Scientist: A tryptophan on one of the strands stands out in this site, on the Hypervirulence associated protein TUDOR domain-containing protein from Sphingobium.

The target is: MPDRLHKGMRVRWNWGQGVGRGRIAACFDHQVEYRIEGMQVRRNGSRQNPACLVITDTGSEVLKLWSELSAS

The starting antibody Fv is: VH: QVQLVQSGGEVKKPGASVKVSCKASGYTYDLYELSWVRQAPGQGLEWMGWIIRMFGKTNYEQKFQGRVTMTTDTSTGTAYMELRSLTSDDTAVYYCARKVLGTPVPSILYGMDVWGQGTTVTVSS VL: DIQLTQSPDSLAVSLGERATINCKSSQSAVKPYSGKDALAWYQQKPGQPPKLLIYWASNRASGVPDRFSGSGSGTDFTLTISSLQAEDVAVYYCQQKYDATYTFGGGTKVDIK

Folding the sequences together gives this model.
């Protein structure tokens, strides 16, 4: 797991023409599937690039790989 | 299963504040949005705001900005809603309700699926 | 601000007959990722908290009888009770999440004729 990675960490990511923002709720070093917006969303996490469940500032969910996130 | 148990009813004078508690019991999935919703006598449901339990992030309805504070005590599993500067228009039943966030497959939980029993707040002189 | 307009305000239906409740939103709540509408329906009986019936416009919550169905998209939504039972006497509310905020409709009281 990356050293900076922790529960509650503020992150941002590119989203179309804008920027998404939120906090990390959980991270996984393996493949995970979550139900997001009524759809199954799958990400292949690893120790070097974990799959992170992020809760957005508007109370929505996204599942992103660590490589897609920046510290905010 | 999960239950939300709220504090007892209160009678307040105009200008006072009220603080209502909401405690989760049973199995608890701790990544959820907790909303506060009130209902004046004979009226519909009015959403006041939410708090994300894990982070303490809040979002208040514009009408209540500056008058409401929502908090959580993670050590006890209790959430609080404080409404200040009460008037008779604040007489209502106050509910807490949870919406789970981010559920692993094959979970089917969605929406405000668990509600507290309600707390009656009466504001009268 | 989002407005949800329910119609009618009240409805009387004979036992075993169909009840239809409409909800119209001033703003679409379609989620671009899923294409689903962030629209829910709740039932509230006297002296009780609301109970979730429908989420994502058309998905029944666990334990909700098959006679309840939700439909519609965009800004126009419908709750249908295909065969009204005595225990269905209640007030029904639609609810929308848009951005970070929730809005409830004004409610529709359903009674037996």
């Amino acid at each position: 797991m990356p050293d900076r990675l922790h529960k509650g960490m503020r992150v941002r990511w590119n989203w179309g023409q804008g920027v998404g923002r939120g906090r990390i709720a959980a991270c996984f070093d393996h493949q995970v599937e979550y139900r997001i917006e009524g759809m199954q969303v799958r990400r292949n996490g690893s120790r070097q690039n974990p799959a992170c469940l992020v809760i957005t500032d508007t109370g929505s969910e996204v599942l992103k790989l660590w490589s897609e996130l920046s510290a905010s | 299963q999960v239950q939300l148990v709220q504090s007892g009813g209160e009678v307040k004078k105009p200008g006072a504040s009220v603080k209502v508690s909401c405690k989760a019991s049973g199995y608890t999935y701790d990544l959820y949005e907790l909303s506060w919703v009130r209902q004046a006598p004979g009226q519909g449901l009015e959403w006041m705001g939410w708090i994300i339990r894990m982070f303490g992030k809040t979002n208040y309805e514009q009408k209540f900005q500056g008058r409401v504070t929502m908090t959580t005590d993670t050590s006890t599993g209790t959430a609080y809603m404080e409404l200040r500067s009460l008037t008779s228009d604040d007489t209502a039943v106050y509910y807490c309700a949870r919406k789970v966030l981010g559920t692993p497959v094959p979970s089917i939980l969605y929406g405000m699926d668990v509600w507290g029993q309600g707390t009656t707040v009466t504001v009268s002189s | 601000d989002i407005q949800l307009t329910q119609s009618p305000d009240s409805l009387a239906v004979s036992l075993g007959e169909r009840a239809t409740i409409n909800c119209k939103s001033s703003q679409s709540a379609v989620k671009p990722y899923s294409g689903k509408d962030a629209l829910a329906w709740y039932q509230q009986k006297p002296g009780q908290p609301p109970k979730l019936l429908i989420y994502w416009a058309s998905n029944r919550a666990s334990g909700v009888p098959d006679r309840f169905s939700g439909s519609g998209s965009g800004t126009d939504f419908t709750l249908t009770i295909s065969s009204l039972q005595a225990e269905d006497v209640a007030v029904y509310y639609c609810q929308q999440k848009y951005d970070a905020t929730y809005t409830f409709g004004g409610g529709t009281k359903v009674d037996i004729k």

Colleague: Every structure and binding outcome here is a computer prediction, not a measurement. H: and L: mark the binder's heavy and light chains, unprefixed residues are the target's, and numbering is sequential along each chain.

Scientist: The first step is H:I52→G with H:K57→N, in CDR-H2. The isoleucine grazes I55 and G59, and the lysine rests against D57. How would you characterise the impact on the bound state?

Colleague: It is predicted to be destabilised, so the starting design remains the current lead. Neither new residue holds a steady contact. Both may be too short, though their effects can't be separated.

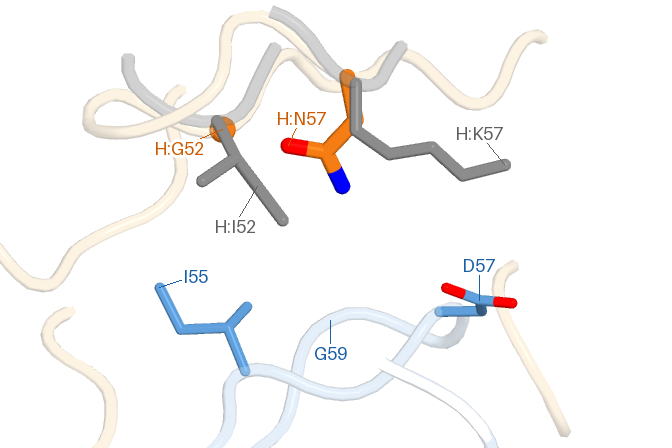
H:I52→G and H:K57→N near I55, D57 and G59, with old side chains gray, new ones orange and target residues blue. Throughout, dashed lines are the polar contacts of just the one model drawn; the description keeps to bonds found in a majority of the models.

Scientist: In CDR-L1, L:S34 hydrogen-bonds to E37 and touches M39. Would L:S34→R make a stronger or weaker candidate?

Colleague: Weaker, by prediction. Arginine only brushes those residues, and the hydrogen bonds disappear. Its charge complements E37, but its shape probably fits poorly.

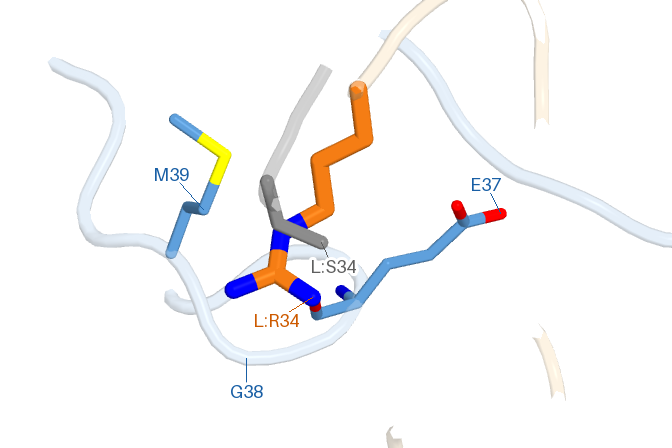
L:S34→R beside E37, G38 and M39.

Scientist: L:D99 in CDR-L3 hardly reaches T58. L:D99→G: good idea or bad for binding?

Colleague: Neither, really. Predicted binding holds steady, and the substitution isn't kept. Glycine is just as peripheral, suggesting the aspartate contributes little.

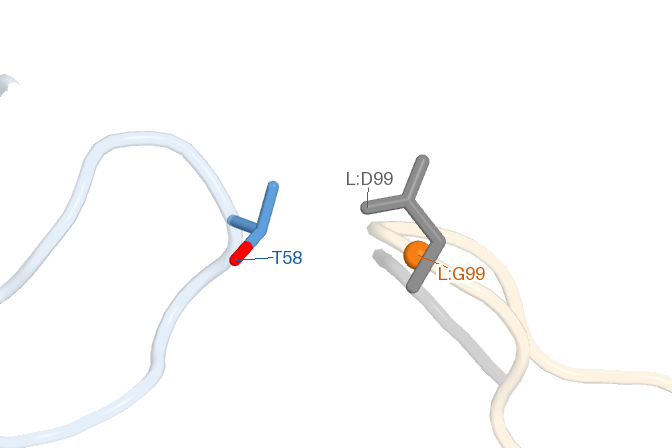
L:D99→G near T58.

Scientist: Next come H:E33→L, where the CDR-H1 glutamate skims G59, and L:S34→Y, replacing that serine on E37. Can you tell me how binding shifts, if at all?

Colleague: Sharply upward in the prediction, making this the current lead. H:L33 settles against G59. L:Y34 lies against I36, E37, M39, V41 and V62, keeps a backbone hydrogen bond to E37 and adds a bond to the L63 backbone. Neighbouring L:Y33 gains W13. Covering that largely nonpolar patch plausibly helps, but either substitution could be responsible.

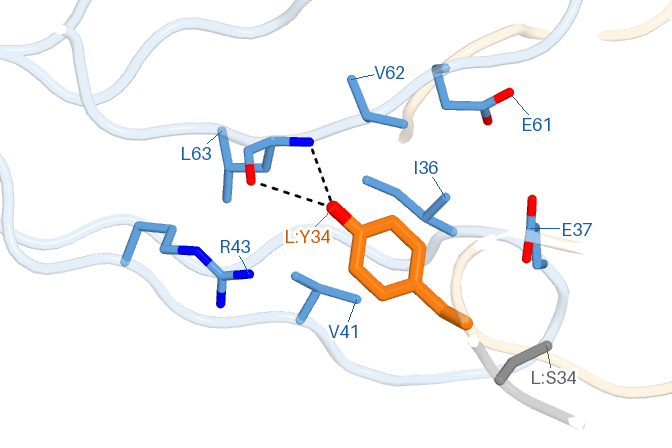
L:S34→Y among I36, E37, V41, V62 and L63, with the old binder laid onto the new pose.

Scientist: What happens to the bound state with H:V100→I, at a CDR-H3 valine grazing E61, plus L:Y34→L on that patch?

Colleague: It is greatly destabilised in the model. H:I100 has no steady contact, L:L34 retains only E37 and M39, and L:Y33 loses W13, E37 and V62. Leucine probably lacks the reach and hydroxyl to replace tyrosine, though the heavy-chain change may also cost something.

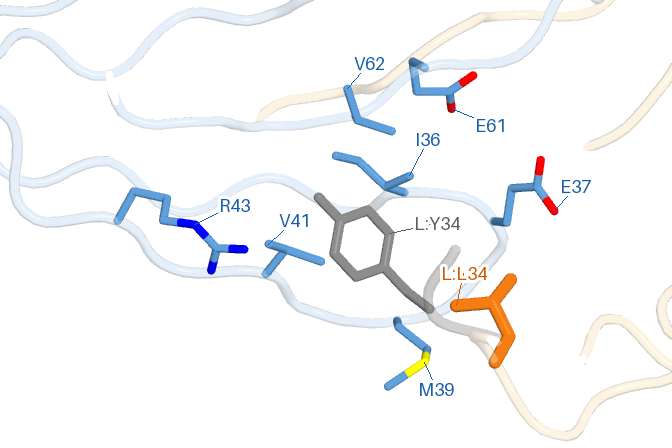
L:Y34→L with I36, E37, M39, V41 and V62.

Scientist: H:V105 in CDR-H3 pairs backbones with target E33 and touches Y34, R35 and Q40. L:Y33 contacts W13, W15, T56 and V62, its backbone bonding to E37. Is H:V105→T with L:Y33→N stronger or weaker?

Colleague: Much weaker, the prediction suggests. Threonine merely skims E33, and asparagine W15. Both substitutions make a packing side chain more polar, and either could explain the loss.

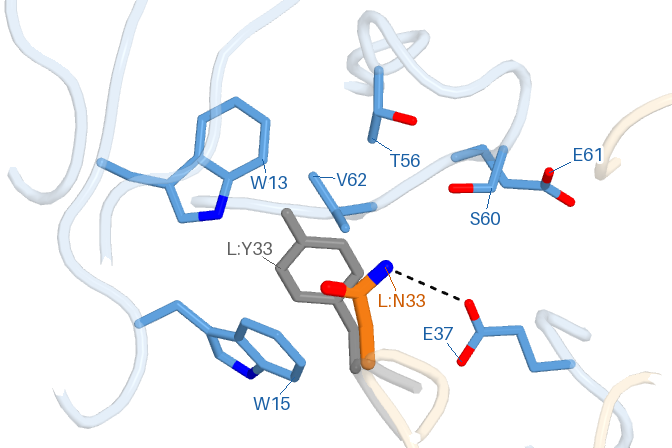
L:Y33→N near W13, W15, E37, T56 and V62.

Scientist: H:L101 in CDR-H3 sits against I55 and E61, while the backbone of L:G35 in CDR-L1 bonds to E37. H:L101→P with L:G35→L: good idea or bad?

Colleague: Bad; expected binding drops steeply. No reliable pose emerges, so contacts can't explain it. Adding proline and removing glycine both restrict the backbone, which might distort these loops.

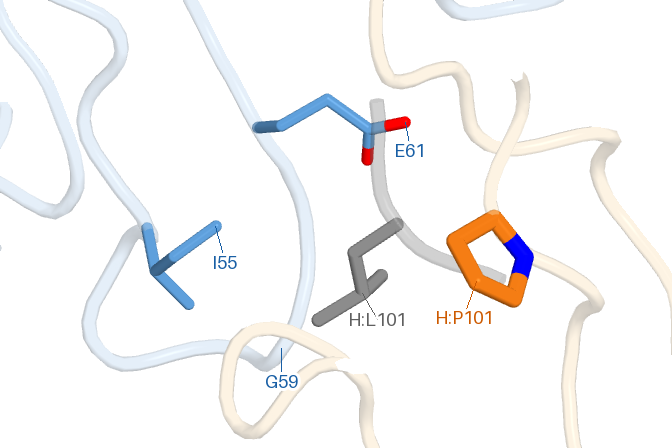
H:L101→P near I55, G59 and E61, with the variant laid onto the earlier design's pose.

Scientist: How does binding shift with L:Y33→V, removing the ring beside W13 and W15, and L:A100→Q, where CDR-L3 meets T58?

Colleague: Far downward, as computed. Glutamine still meets T58, but valine keeps only W15. The likelier cause is that valine can't span the surface tyrosine covers.

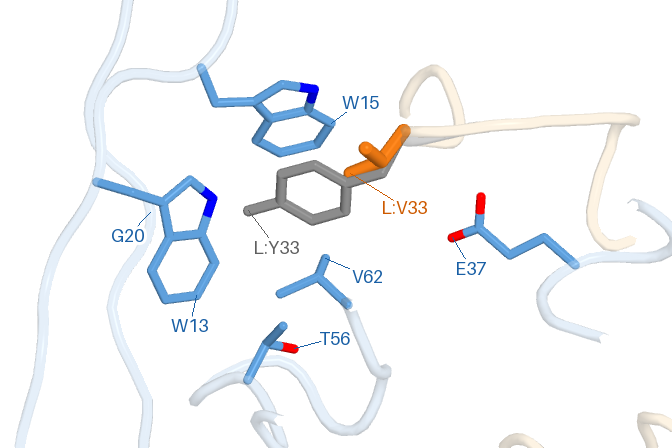
L:Y33→V with W13, W15, T56 and V62.

Scientist: H:K57 still leans on D57. How does H:K57→Q affect the bound state?

Colleague: It is predicted to be stabilised, and this becomes the current lead. Glutamine hydrogen-bonds to D57, while H:Y110 replaces L:N59 in bonding to the G38 backbone. A well-placed amide apparently serves better than an opposite charge, and the earlier asparagine may fall short of D57.

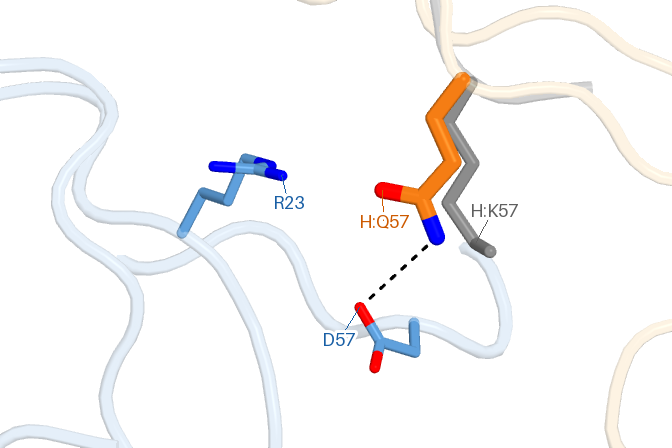
H:K57→Q beside R23 and D57.

Scientist: H:L33 rests on G59. Would H:L33→I be stronger or weaker?

Colleague: Neither; it seems equivalent in the model, so leucine stays. Isoleucine touches G59 more lightly, suggesting close packing there isn't critical.

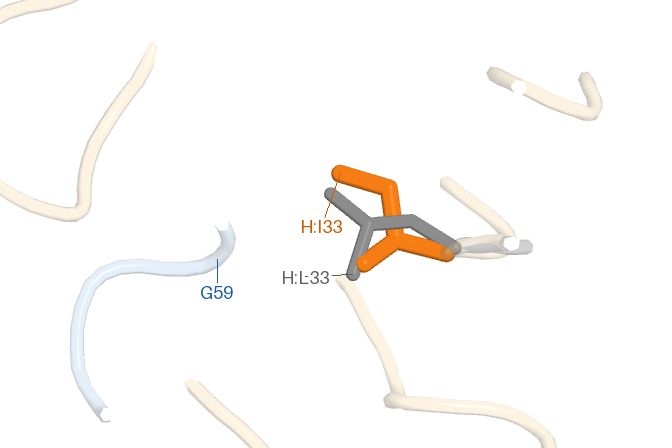
H:L33→I next to G59.

Scientist: H:T103 in CDR-H3 pairs backbones with R35, and L:P32 in CDR-L1 brushes W15 and E37. H:T103→W with L:P32→E: good idea or bad?

Colleague: Bad; predicted binding drops. Tryptophan loses the backbone bond and only grazes Y34 and R35. Glutamate bonds to S60 but sits against the likewise negative E37. Repulsion is a plausible cause, though not an isolated one.

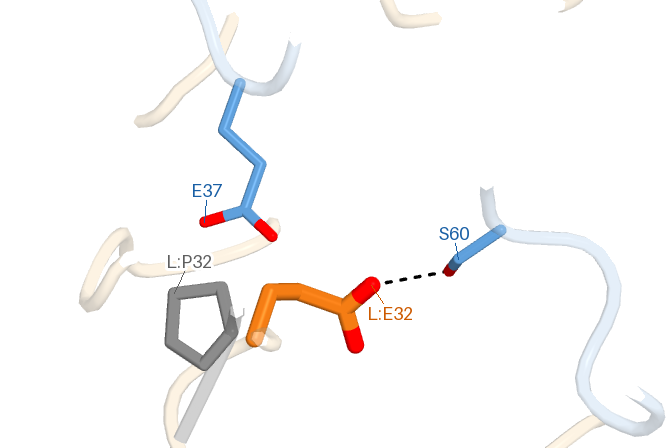
L:P32→E beside E37 and S60.

Scientist: L:Y33 now touches W13, W15, T56, S60 and V62, and bonds to E37. Does binding shift with L:Y33→F?

Colleague: It shifts downward in the prediction. Phenylalanine holds no steady contact despite keeping the ring. The hydroxyl seems to help seat this residue, although the contacts don't show how.

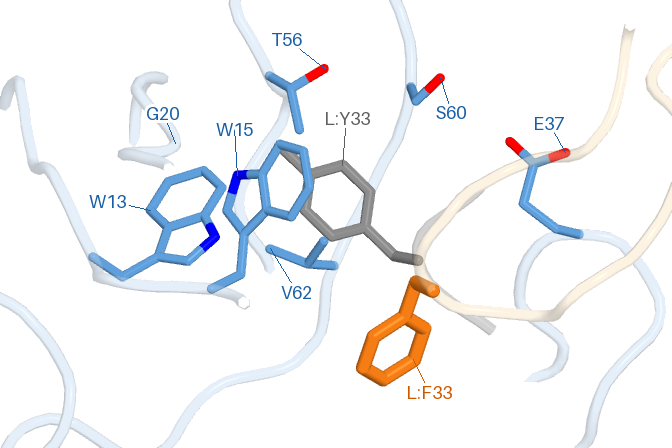
L:Y33→F among W13, W15, T56, S60 and V62.

Scientist: Back to the leucine on I55 and E61. What does H:L101→Y do to the bound state?

Colleague: Its modelled stability is essentially unaltered, so the current lead stands. Tyrosine keeps both contacts and bonds to the G59 backbone, and H:K99 gains a salt bridge with E37. Losing the bonds from H:Q57 to D57 and H:Y110 to G38 may offset that.

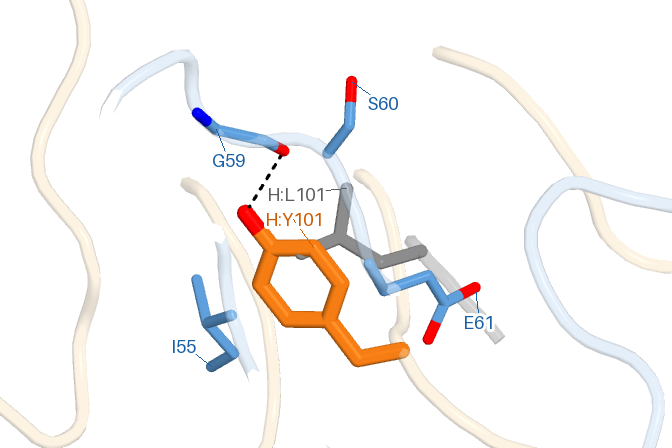
H:L101→Y with I55, G59, S60 and E61.

Scientist: H:F55 in CDR-H2 covers G8, R23, A25 and I55. Is H:F55→V a stronger or weaker candidate?

Colleague: Far weaker, by prediction. Valine reaches only R23 and I55. These strands probably need the ring's broad face to cover them.

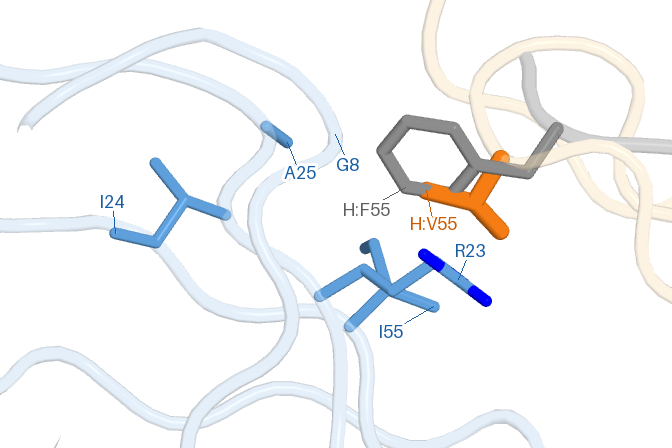
H:F55→V against G8, R23, I24, A25 and I55.

Scientist: H:L101→Y with H:T103→W, replacing the leucine on I55 and E61 and the threonine bonded to R35: good idea or bad?

Colleague: Good; predicted affinity rises, and both are kept. H:Y101 contacts I55, G59, S60 and E61, bonding to the G59 backbone. H:W103 now nestles against A26, F28, Y34 and L53, although H:V105 lets go of E33. Since the tyrosine alone changes little, tryptophan appears to supply the gain by covering that hydrophobic patch. Whether it needs the tyrosine is unresolved, because its other appearance includes L:P32→E.

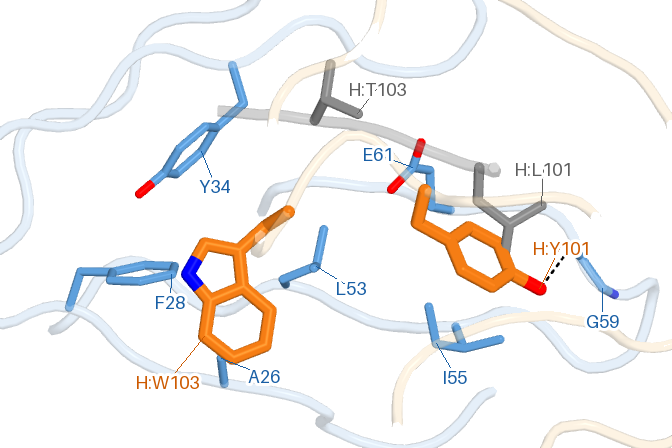
H:L101→Y and H:T103→W with A26, F28, Y34, L53, I55, G59 and E61.

Scientist: Which design comes out best overall?

Colleague: That one, predicted to bind far better than the start. It carries H:E33→L, H:K57→Q, H:L101→Y, H:T103→W and L:S34→Y.

Its sequence is: VH: QVQLVQSGGEVKKPGASVKVSCKASGYTYDLYLLSWVRQAPGQGLEWMGWIIRMFGQTNYEQKFQGRVTMTTDTSTGTAYMELRSLTSDDTAVYYCARKVYGWPVPSILYGMDVWGQGTTVTVSS VL: DIQLTQSPDSLAVSLGERATINCKSSQSAVKPYYGKDALAWYQQKPGQPPKLLIYWASNRASGVPDRFSGSGSGTDFTLTISSLQAEDVAVYYCQQKYDATYTFGGGTKVDIK

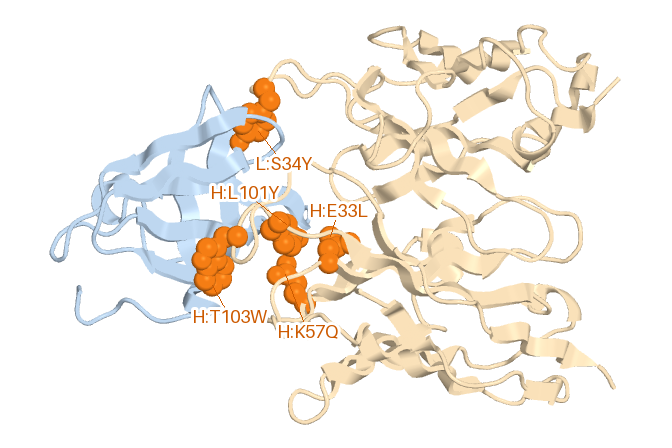
The whole final complex, with the target pale blue, the binder pale orange and side chains that differ from the start as orange spheres.

Scientist: So what does this target want from a binder?

Colleague: The predictions favour aromatic side chains on its nonpolar patches: H:F55 over A25 and I55, and H:W103 against F28 and L53, with H:Y101 alongside. They also favour tyrosines at L:33 and L:34, although in the final model their contacts narrow to W15 for the former and E37 and M39 for the latter. Glutamine suits H:57, facing D57, and either leucine or isoleucine serves at H:33.

They argue against shrinking H:F55, removing the hydroxyl of L:Y33 or putting arginine at L:34. Less certainly, since the evidence comes from paired substitutions, they discourage smaller replacements for the light-chain tyrosines, a negative charge beside E37, and backbone restrictions at H:101 or L:35.